# Side-chain swaps in a minibinder against a TNase-like protein

The target is a TNase-like domain-containing protein from a candidate division Zixibacteria bacterium.

Target sequence: MEKTFENVALVLDAQTFVADTDYGVIRLDKVMRPEHYNLDDGKLKRKLCKLIEGRKVEVNTIDTDRIGRRIAHVTVDGMSVNEIMRREIIRLYGCDNQKVIDN

Starting binder: MSRLRERARRLRERIRRALDRLSPRADRPEARRYRRVFARLEEAYEQAERNGDREGERKLSAAFQFLVVAMRRD

Predicted complex (target, then binder):
């Protein structure tokens, strides 16, 4: 695992953003896109924007996926962004407890 | 290599056209952010091209693709 501090240049969707350092794409580990539930993820994207857009975040990269995205645990102000987003999915949709929370 | 670069070129053209459509119709902070990030992505991609950095080209092409998707939702 490798820790870096990144300015968030742009949030792309509910689990994905662009870092300012190398303009790479970072995906939040254990935050699943809720395709199975036909969810309106615009609310989730706005939540992530509110948490991290334009801010400096701690990125703990644990993997790189097949298309080159960094898979990471992300923290802002000592708070786990991954955990906050998992909780928000549960709050909005209620049906993801096992697939989202367990990770 | 020409296949990866050709895909990136097409994605960049799509983004440029989308940004041009946004500019005359709305002066929203989101549009300014997309424009800023796209400019930075292009700079990074051109640098990767000059240096022969294949991994950089691949990662930045993926970033262009994700940017296209994000702009369609807005």
């Amino acid at each position: 695992m490798e820790k870096t501090f990144e300015n968030v240049a742009l949030v792309l969707d509910a689990q994905t953003f662009v870092a300012d350092t190398d303009y790479g794409v970072i995906r939040l580990d254990k935050v699943m896109r809720p395709e199975h539930y036909n969810l309106d993820d615009g609310k989730l994207k706005r939540k992530l924007c509110k948490l991290i857009e334009g801010r400096k975040v701690e990125v703990n990269t644990i993997d790189t996926d097949r298309i080159g995205r960094r898979i990471a645990h992300v923290t802002v102000d000592g708070m786990s962004v991954n955990e906050i987003m998992r909780r928000e999915i549960i709050r909005l949709y209620g049906c993801d407890n096992q697939k989202v929370i367990d990770n | 290599m020409s296949r990866l670069r050709e895909r990136a070129r097409r994605l960049r053209e799509r983004i440029r056209r989308a940004l041009d459509r946004l500019s005359p119709r709305a002066d929203r902070p989101e549009a300014r952010r997309y424009r800023r990030v796209f400019a930075r992505l292009e700079e990074a991609y051109e640098q990767a091209e000059r240096n022969g950095d294949r991994e950089g080209e691949r990662k930045l092409s993926a970033a262009f693709q994700f940017l296209v998707v994000a702009m369609r939702r807005d």

All structures and binding effects here are computed estimates, which only experiments could confirm.

## 1. Ala63→Glu

The first mutant, Ala63→Glu in binder helix 3, left predicted binding about the same. Alanine had only grazed the target's Tyr23 and Val25, whereas the longer glutamate rested against Val25. Small contacts came and went elsewhere, with no net benefit. The starting design remained the template, the best design so far and the basis for the next swap.

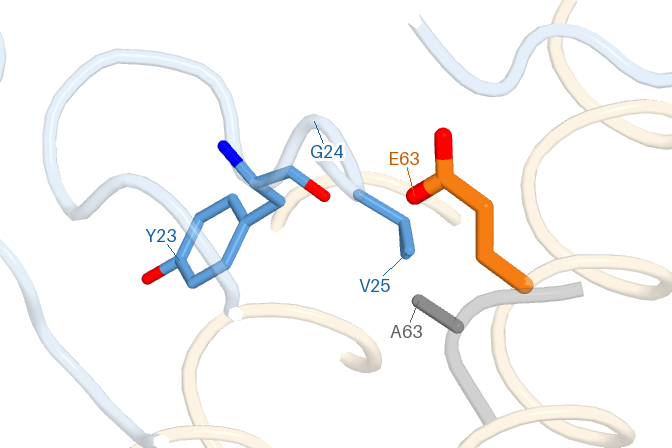
Ala63→Glu beside target Tyr23, Gly24 and Val25, with the old side chain in gray, the new one in orange and the target's residues in blue. Dashes in these pictures mark polar contacts in a single prediction; only those that persist from model to model count as bonds in the text.

## 2. Leu67→Val

Predicted binding was stronger with Leu67→Val. The helix 3 leucine had only brushed Leu10 and Leu12 on a target strand, while valine settled against both. A compact hydrophobic side chain probably fitted this patch better, even though binder Arg33 and Val37 each lost some packing. This mutant became the template.

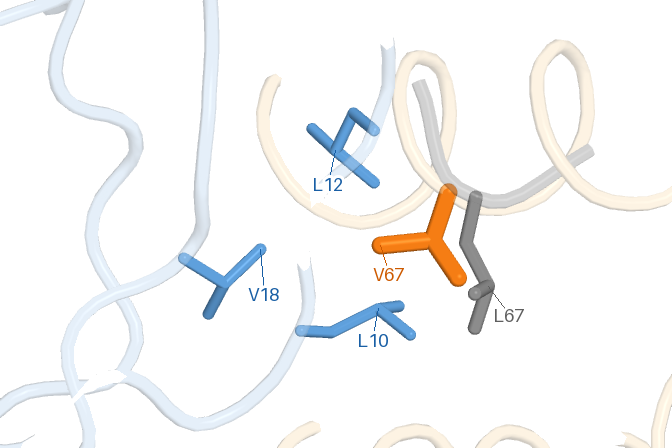
Leu67→Val with target Leu10, Leu12 and Val18.

## 3. Lys59→Tyr

Lys59→Tyr was predicted to be severely damaging. The helix 3 lysine had lain against the target's Gly68, but with tyrosine the binder could not be placed reliably. A rigid ring may have been a poor substitute for a flexible, positively charged chain. The template was unchanged.

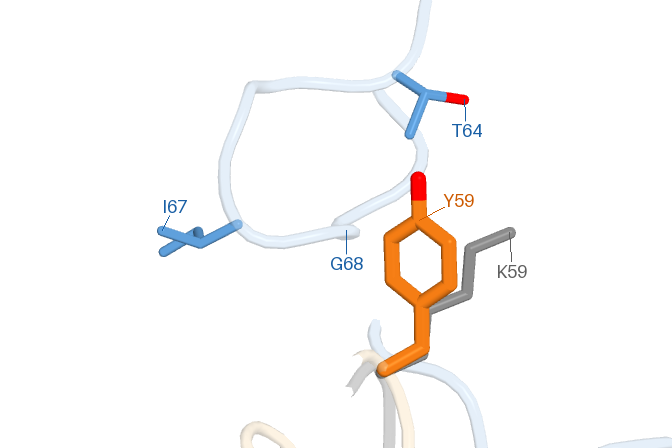
Lys59→Tyr, overlaid on the template's pose, near target Thr64, Ile67 and Gly68.

## 4. Leu60→Asp

Leu60→Asp was predicted to be tolerated, with no clear gain. In this template, the helix 3 leucine only skimmed the target's Asp22 and Tyr23, so there was apparently little to lose. Aspartate kept a faint contact with Asp22, and binder Arg33 regained its packing against target Glu53. The swap was not kept.

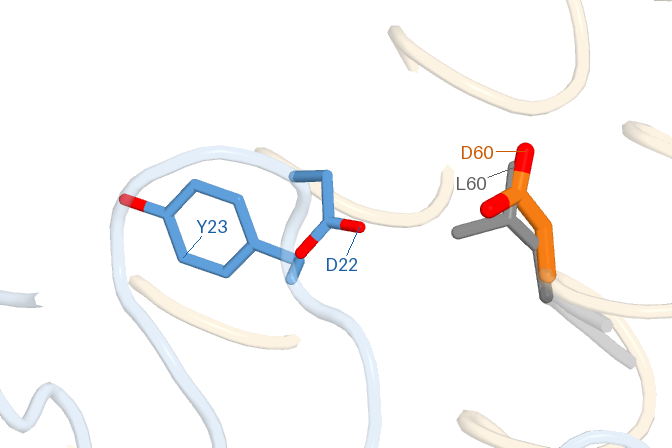
Leu60→Asp next to target Asp22 and Tyr23.

## 5. Arg40→Phe

With Arg40→Phe in helix 2, predicted binding was far weaker. Arginine had both leaned on the target's Tyr23 and hydrogen-bonded to it. Phenylalanine cannot supply that bond, which may partly explain why no dependable binding arrangement emerged. The template kept Arg40.

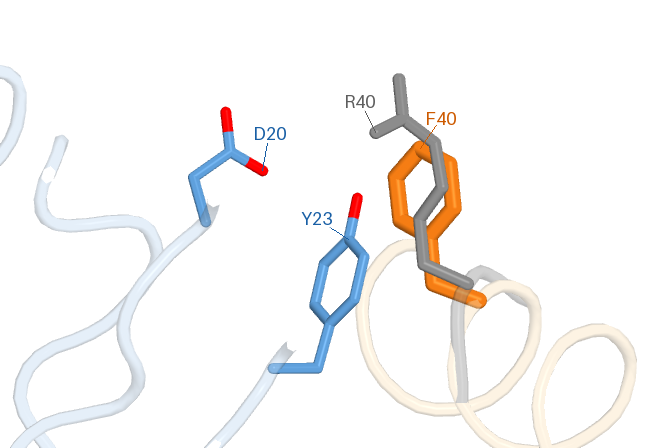
Arg40→Phe with target Asp20 and Tyr23.

## 6. Leu41→His + Lys59→Tyr + Asp74→Met

The combination Leu41→His + Lys59→Tyr + Asp74→Met was predicted to be highly damaging. In the template, these positions had met the target's Tyr23, Gly68 and Lys45, respectively, the last through a salt bridge. The mutant's position on the target was uncertain. Since Tyr59 alone had been enough to cause a similar loss, the result said little about the other two swaps. None was retained.

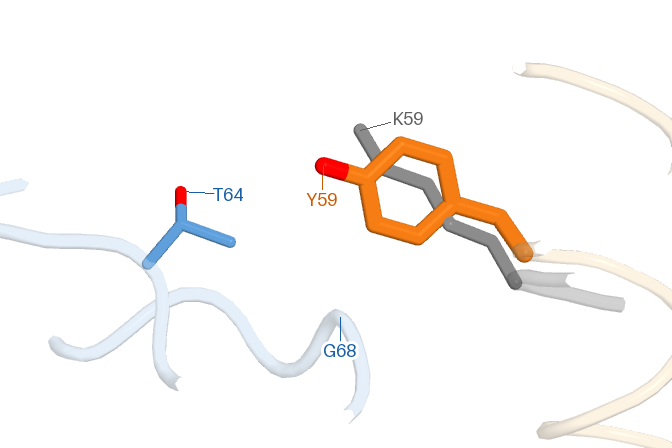
Lys59→Tyr, superimposed on the template's pose, with target Thr64 and Gly68.

## 7. Val67→Tyr

Val67→Tyr made predicted binding much weaker. Valine had nestled against the target's Leu10 and Leu12, whereas the tyrosine mutant gave no trustworthy complex. Together with valine's advantage over leucine, this suggested a site with little room for bulk. Val67 stayed.

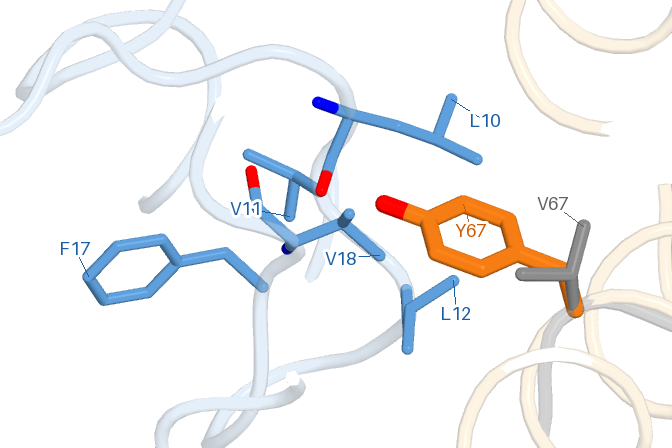
Val67→Tyr, laid over the template's pose, among target Leu10, Val11, Leu12, Phe17 and Val18.

## 8. Lys59→Arg + Phe66→Ala

Lys59→Arg + Phe66→Ala, both in helix 3, was predicted to be advantageous. Arginine preserved the contact with target Gly68 and also reached the loop residue Asp22, forming a salt bridge and a hydrogen bond to its backbone. Its long, positive side chain can serve both purposes at once.

Meanwhile, alanine gave up phenylalanine's packing against target Val25, Ile67 and Arg69, and only lightly touched Leu12 and Val25. The new polar contacts were a plausible source of the gain, but neither swap was tested alone. Both entered the template.

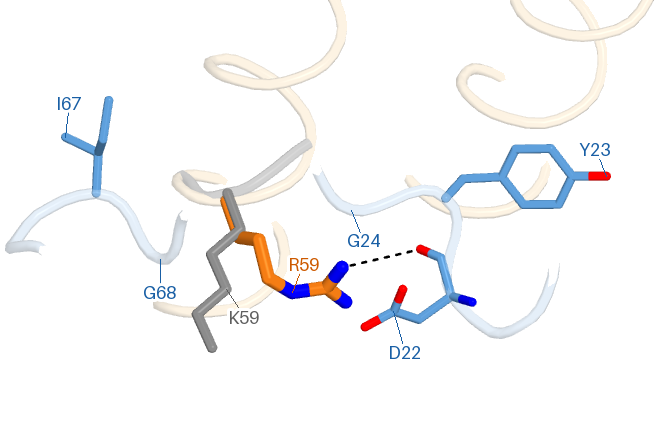
Lys59→Arg with target Asp22, Tyr23, Gly24, Ile67 and Gly68.

## 9. Arg21→Glu + Glu55→Ala + Ala70→Ser

Predicted binding grew stronger with Arg21→Glu + Glu55→Ala + Ala70→Ser. Binder positions 21, in helix 1, and 55, in helix 3, had no lasting target contact before or after. Further along helix 3, serine retained alanine's packing against target Leu12 and added hydrogen bonds to the Leu12 backbone and to Lys45, while binder Val37 lost touch with target Tyr23.

A small hydroxyl-bearing residue seemed well suited to this spot, although indirect effects of the other swaps could not be excluded. All three were carried forward.

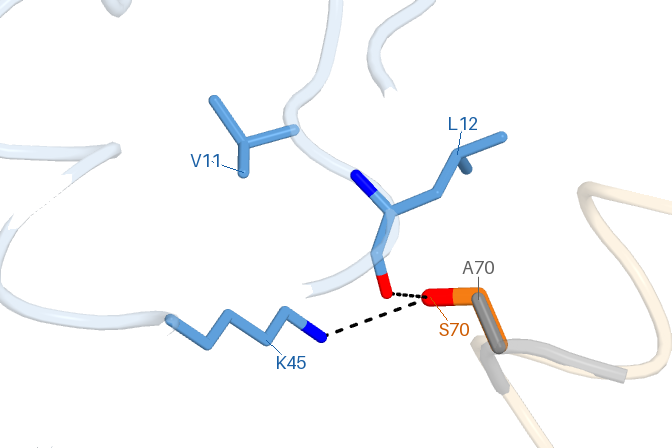
Ala70→Ser near target Val11, Leu12 and Lys45.

## 10. Leu60→Ser

Leu60→Ser weakened predicted binding. By now, leucine rested against the target's Tyr23, and serine made no persistent contact in its place. Binder Arg59 also lost its hydrogen bond to the target's Asp22 backbone, though binder Ala63 gained contact with target Gly24. Aspartate had been tolerated here before Arg59 arrived, so leucine's value probably depended on its surroundings. The template retained Leu60.

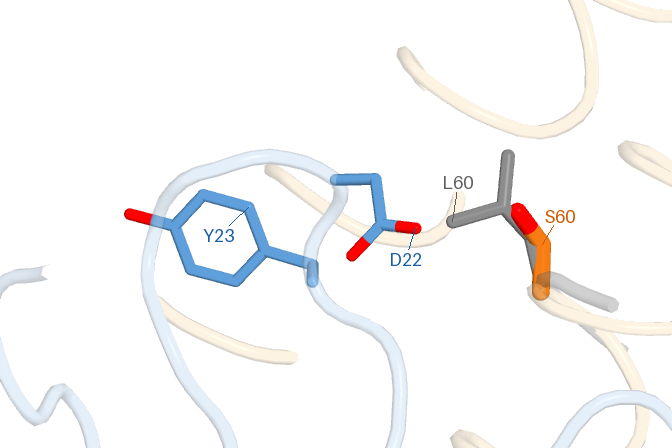
Leu60→Ser beside target Asp22 and Tyr23.

## 11. Arg40→Lys + Ser70→Gly

Arg40→Lys + Ser70→Gly was predicted to be damaging. Lysine lay against target Tyr23 as arginine had, but glycine lost serine's hydrogen bonds and scarcely reached target Leu12 and Lys45. Binder Arg59's hold on target Asp22 loosened too. Removing the hydroxyl, along with glycine's tendency to destabilize helices, offered a likely explanation, without ruling out a cost from lysine. Both swaps were discarded.

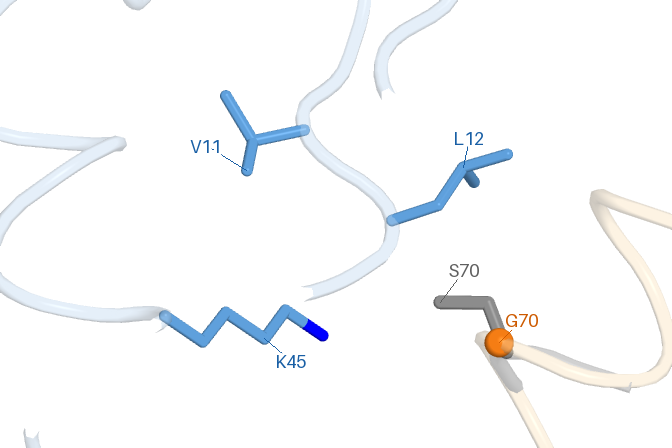
Ser70→Gly with target Val11, Leu12 and Lys45.

## 12. Leu41→Met

Leu41→Met in helix 2 gave stronger predicted binding. Leucine had contacted the target's Tyr23, and methionine kept that contact while extending to Val18. Its longer, unbranched chain presumably covered more of this hydrophobic strand surface. Met41 joined the template.

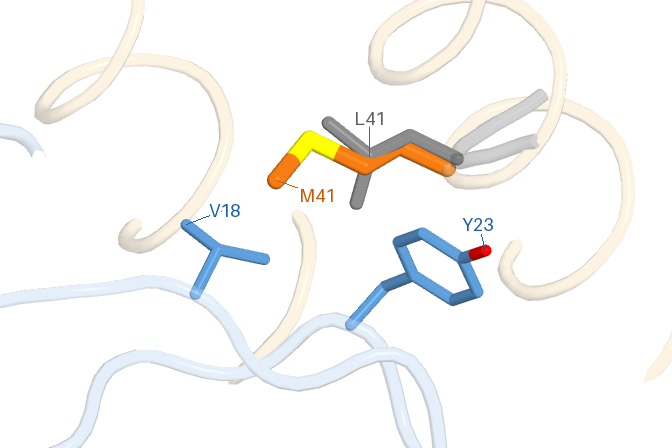
Leu41→Met against target Val18 and Tyr23.

## 13. Leu60→Lys + Ala63→Trp

For Leu60→Lys + Ala63→Trp, predicted binding was far weaker. Tryptophan made much more contact than alanine, covering target Gly24, Val25 and Gly68 and hydrogen-bonding to the backbone of target Ile67. However, lysine lost leucine's contact with target Tyr23, and binder Arg59 lost its packing and salt bridge with target Asp22.

The large ring or the neighboring positive charge may have displaced Arg59. Either way, the added contacts did not compensate, and the template stood.

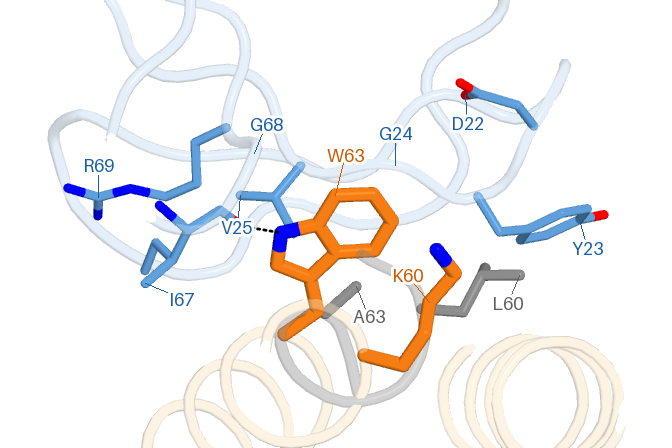
Leu60→Lys + Ala63→Trp with target Asp22, Tyr23, Gly24, Val25, Ile67 and Gly68.

## 14. Arg32→Ala + Asp74→Met

The pair Arg32→Ala + Asp74→Met was predicted to be advantageous. Position 32, in helix 2, made no steady target contact with either residue. At the binder's C-terminus, methionine gave up aspartate's salt bridge to target Lys45 without forming a replacement, and binder Ser70 lost its hydrogen bond to the same lysine. The contacts did not explain the gain, but it suggested that these two links were dispensable. This mutant became the template.

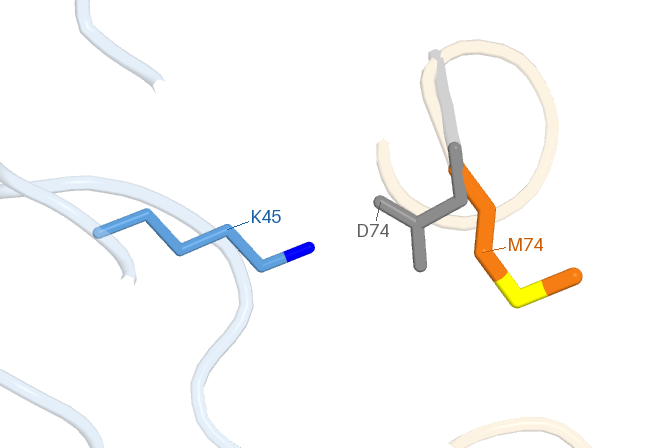
Asp74→Met and target Lys45.

## 15. Ser2→Thr + Arg3→Pro

Ser2→Thr + Arg3→Pro had essentially no effect on predicted binding. Both positions lay at the start of helix 1, away from the target, and proline is often accommodated in a helix's first turn. The swaps were not adopted.

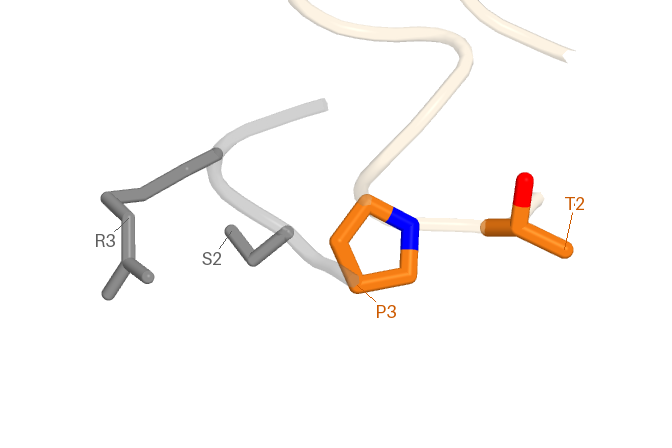
Ser2→Thr + Arg3→Pro, with the old binder overlaid on the new pose and no target residue near enough to be drawn.

## 16. Arg33→Phe + Arg59→Leu + Ala62→Val

Predicted binding became much weaker with Arg33→Phe + Arg59→Leu + Ala62→Val. In helix 2, Arg33 had formed a salt bridge with target Glu53 and a hydrogen bond to the target's Ala9 backbone. In helix 3, Arg59 had held target Asp22, and Ala62 had touched target Ile67. No reliable complex was obtained for the mutant. Replacing both arginines with hydrophobic residues probably removed important anchors, although the three effects could not be separated. The template was kept.

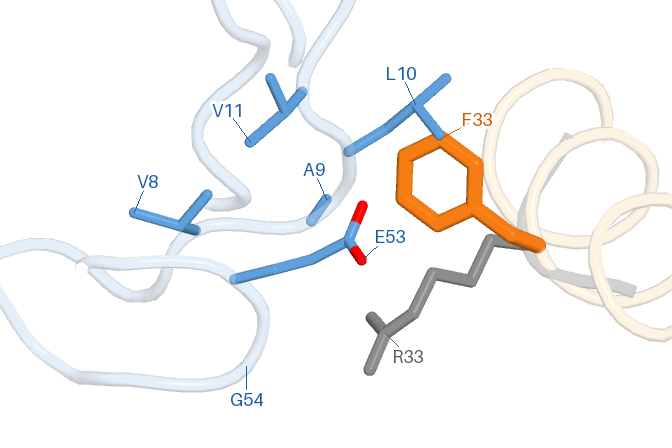
Arg33→Phe, placed on the template's pose, near target Ala9, Leu10, Glu53 and Gly54.

## What the target wants from a binder

Mutant 14 was the best design overall, with a confidently modelled interface and far stronger predicted binding than the start. It carried Arg21→Glu + Arg32→Ala + Leu41→Met + Glu55→Ala + Lys59→Arg + Phe66→Ala + Leu67→Val + Ala70→Ser + Asp74→Met.

Final binder: MSRLRERARRLRERIRRALDELSPRADRPEAARYRRVFARMEEAYEQAERNGDRAGERRLSAAFQAVVVSMRRM

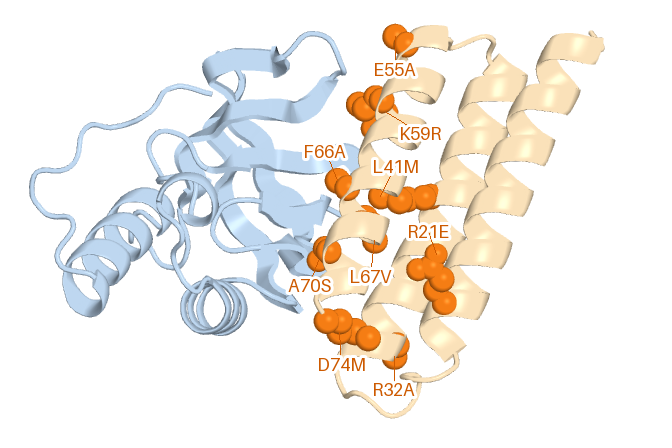
The final complex, with the target in pale blue, the binder in pale orange and side chains that differ from the start as orange spheres.

The predictions favor well-fitted hydrophobic side chains on binder helices 2 and 3, facing the target's strands. The clearest cases are compact Val67 against target Leu12 and flexible Met41 across target Val18 and Tyr23. Binder Arg40 and Leu60 also flank Tyr23, while binder Tyr34 and Val37 cover target Leu10, with Tyr34 hydrogen-bonding to target Lys45.

Around this patch, the favored designs pair binder Arg33 with target Glu53, Arg59 with target Asp22, and Ser70 with the target's Leu12 backbone, though these positions' roles were inferred largely from combined swaps. Small residues suffice at binder positions 62, 63 and 66, and a salt bridge to target Lys45 appears unnecessary.

The predictions argue against phenylalanine at binder position 40, tyrosine at 59 or 67, and serine at 60. More tentatively, they disfavor glycine at 70, Lys60 together with Trp63, and hydrophobic replacements for the salt-bridging arginines.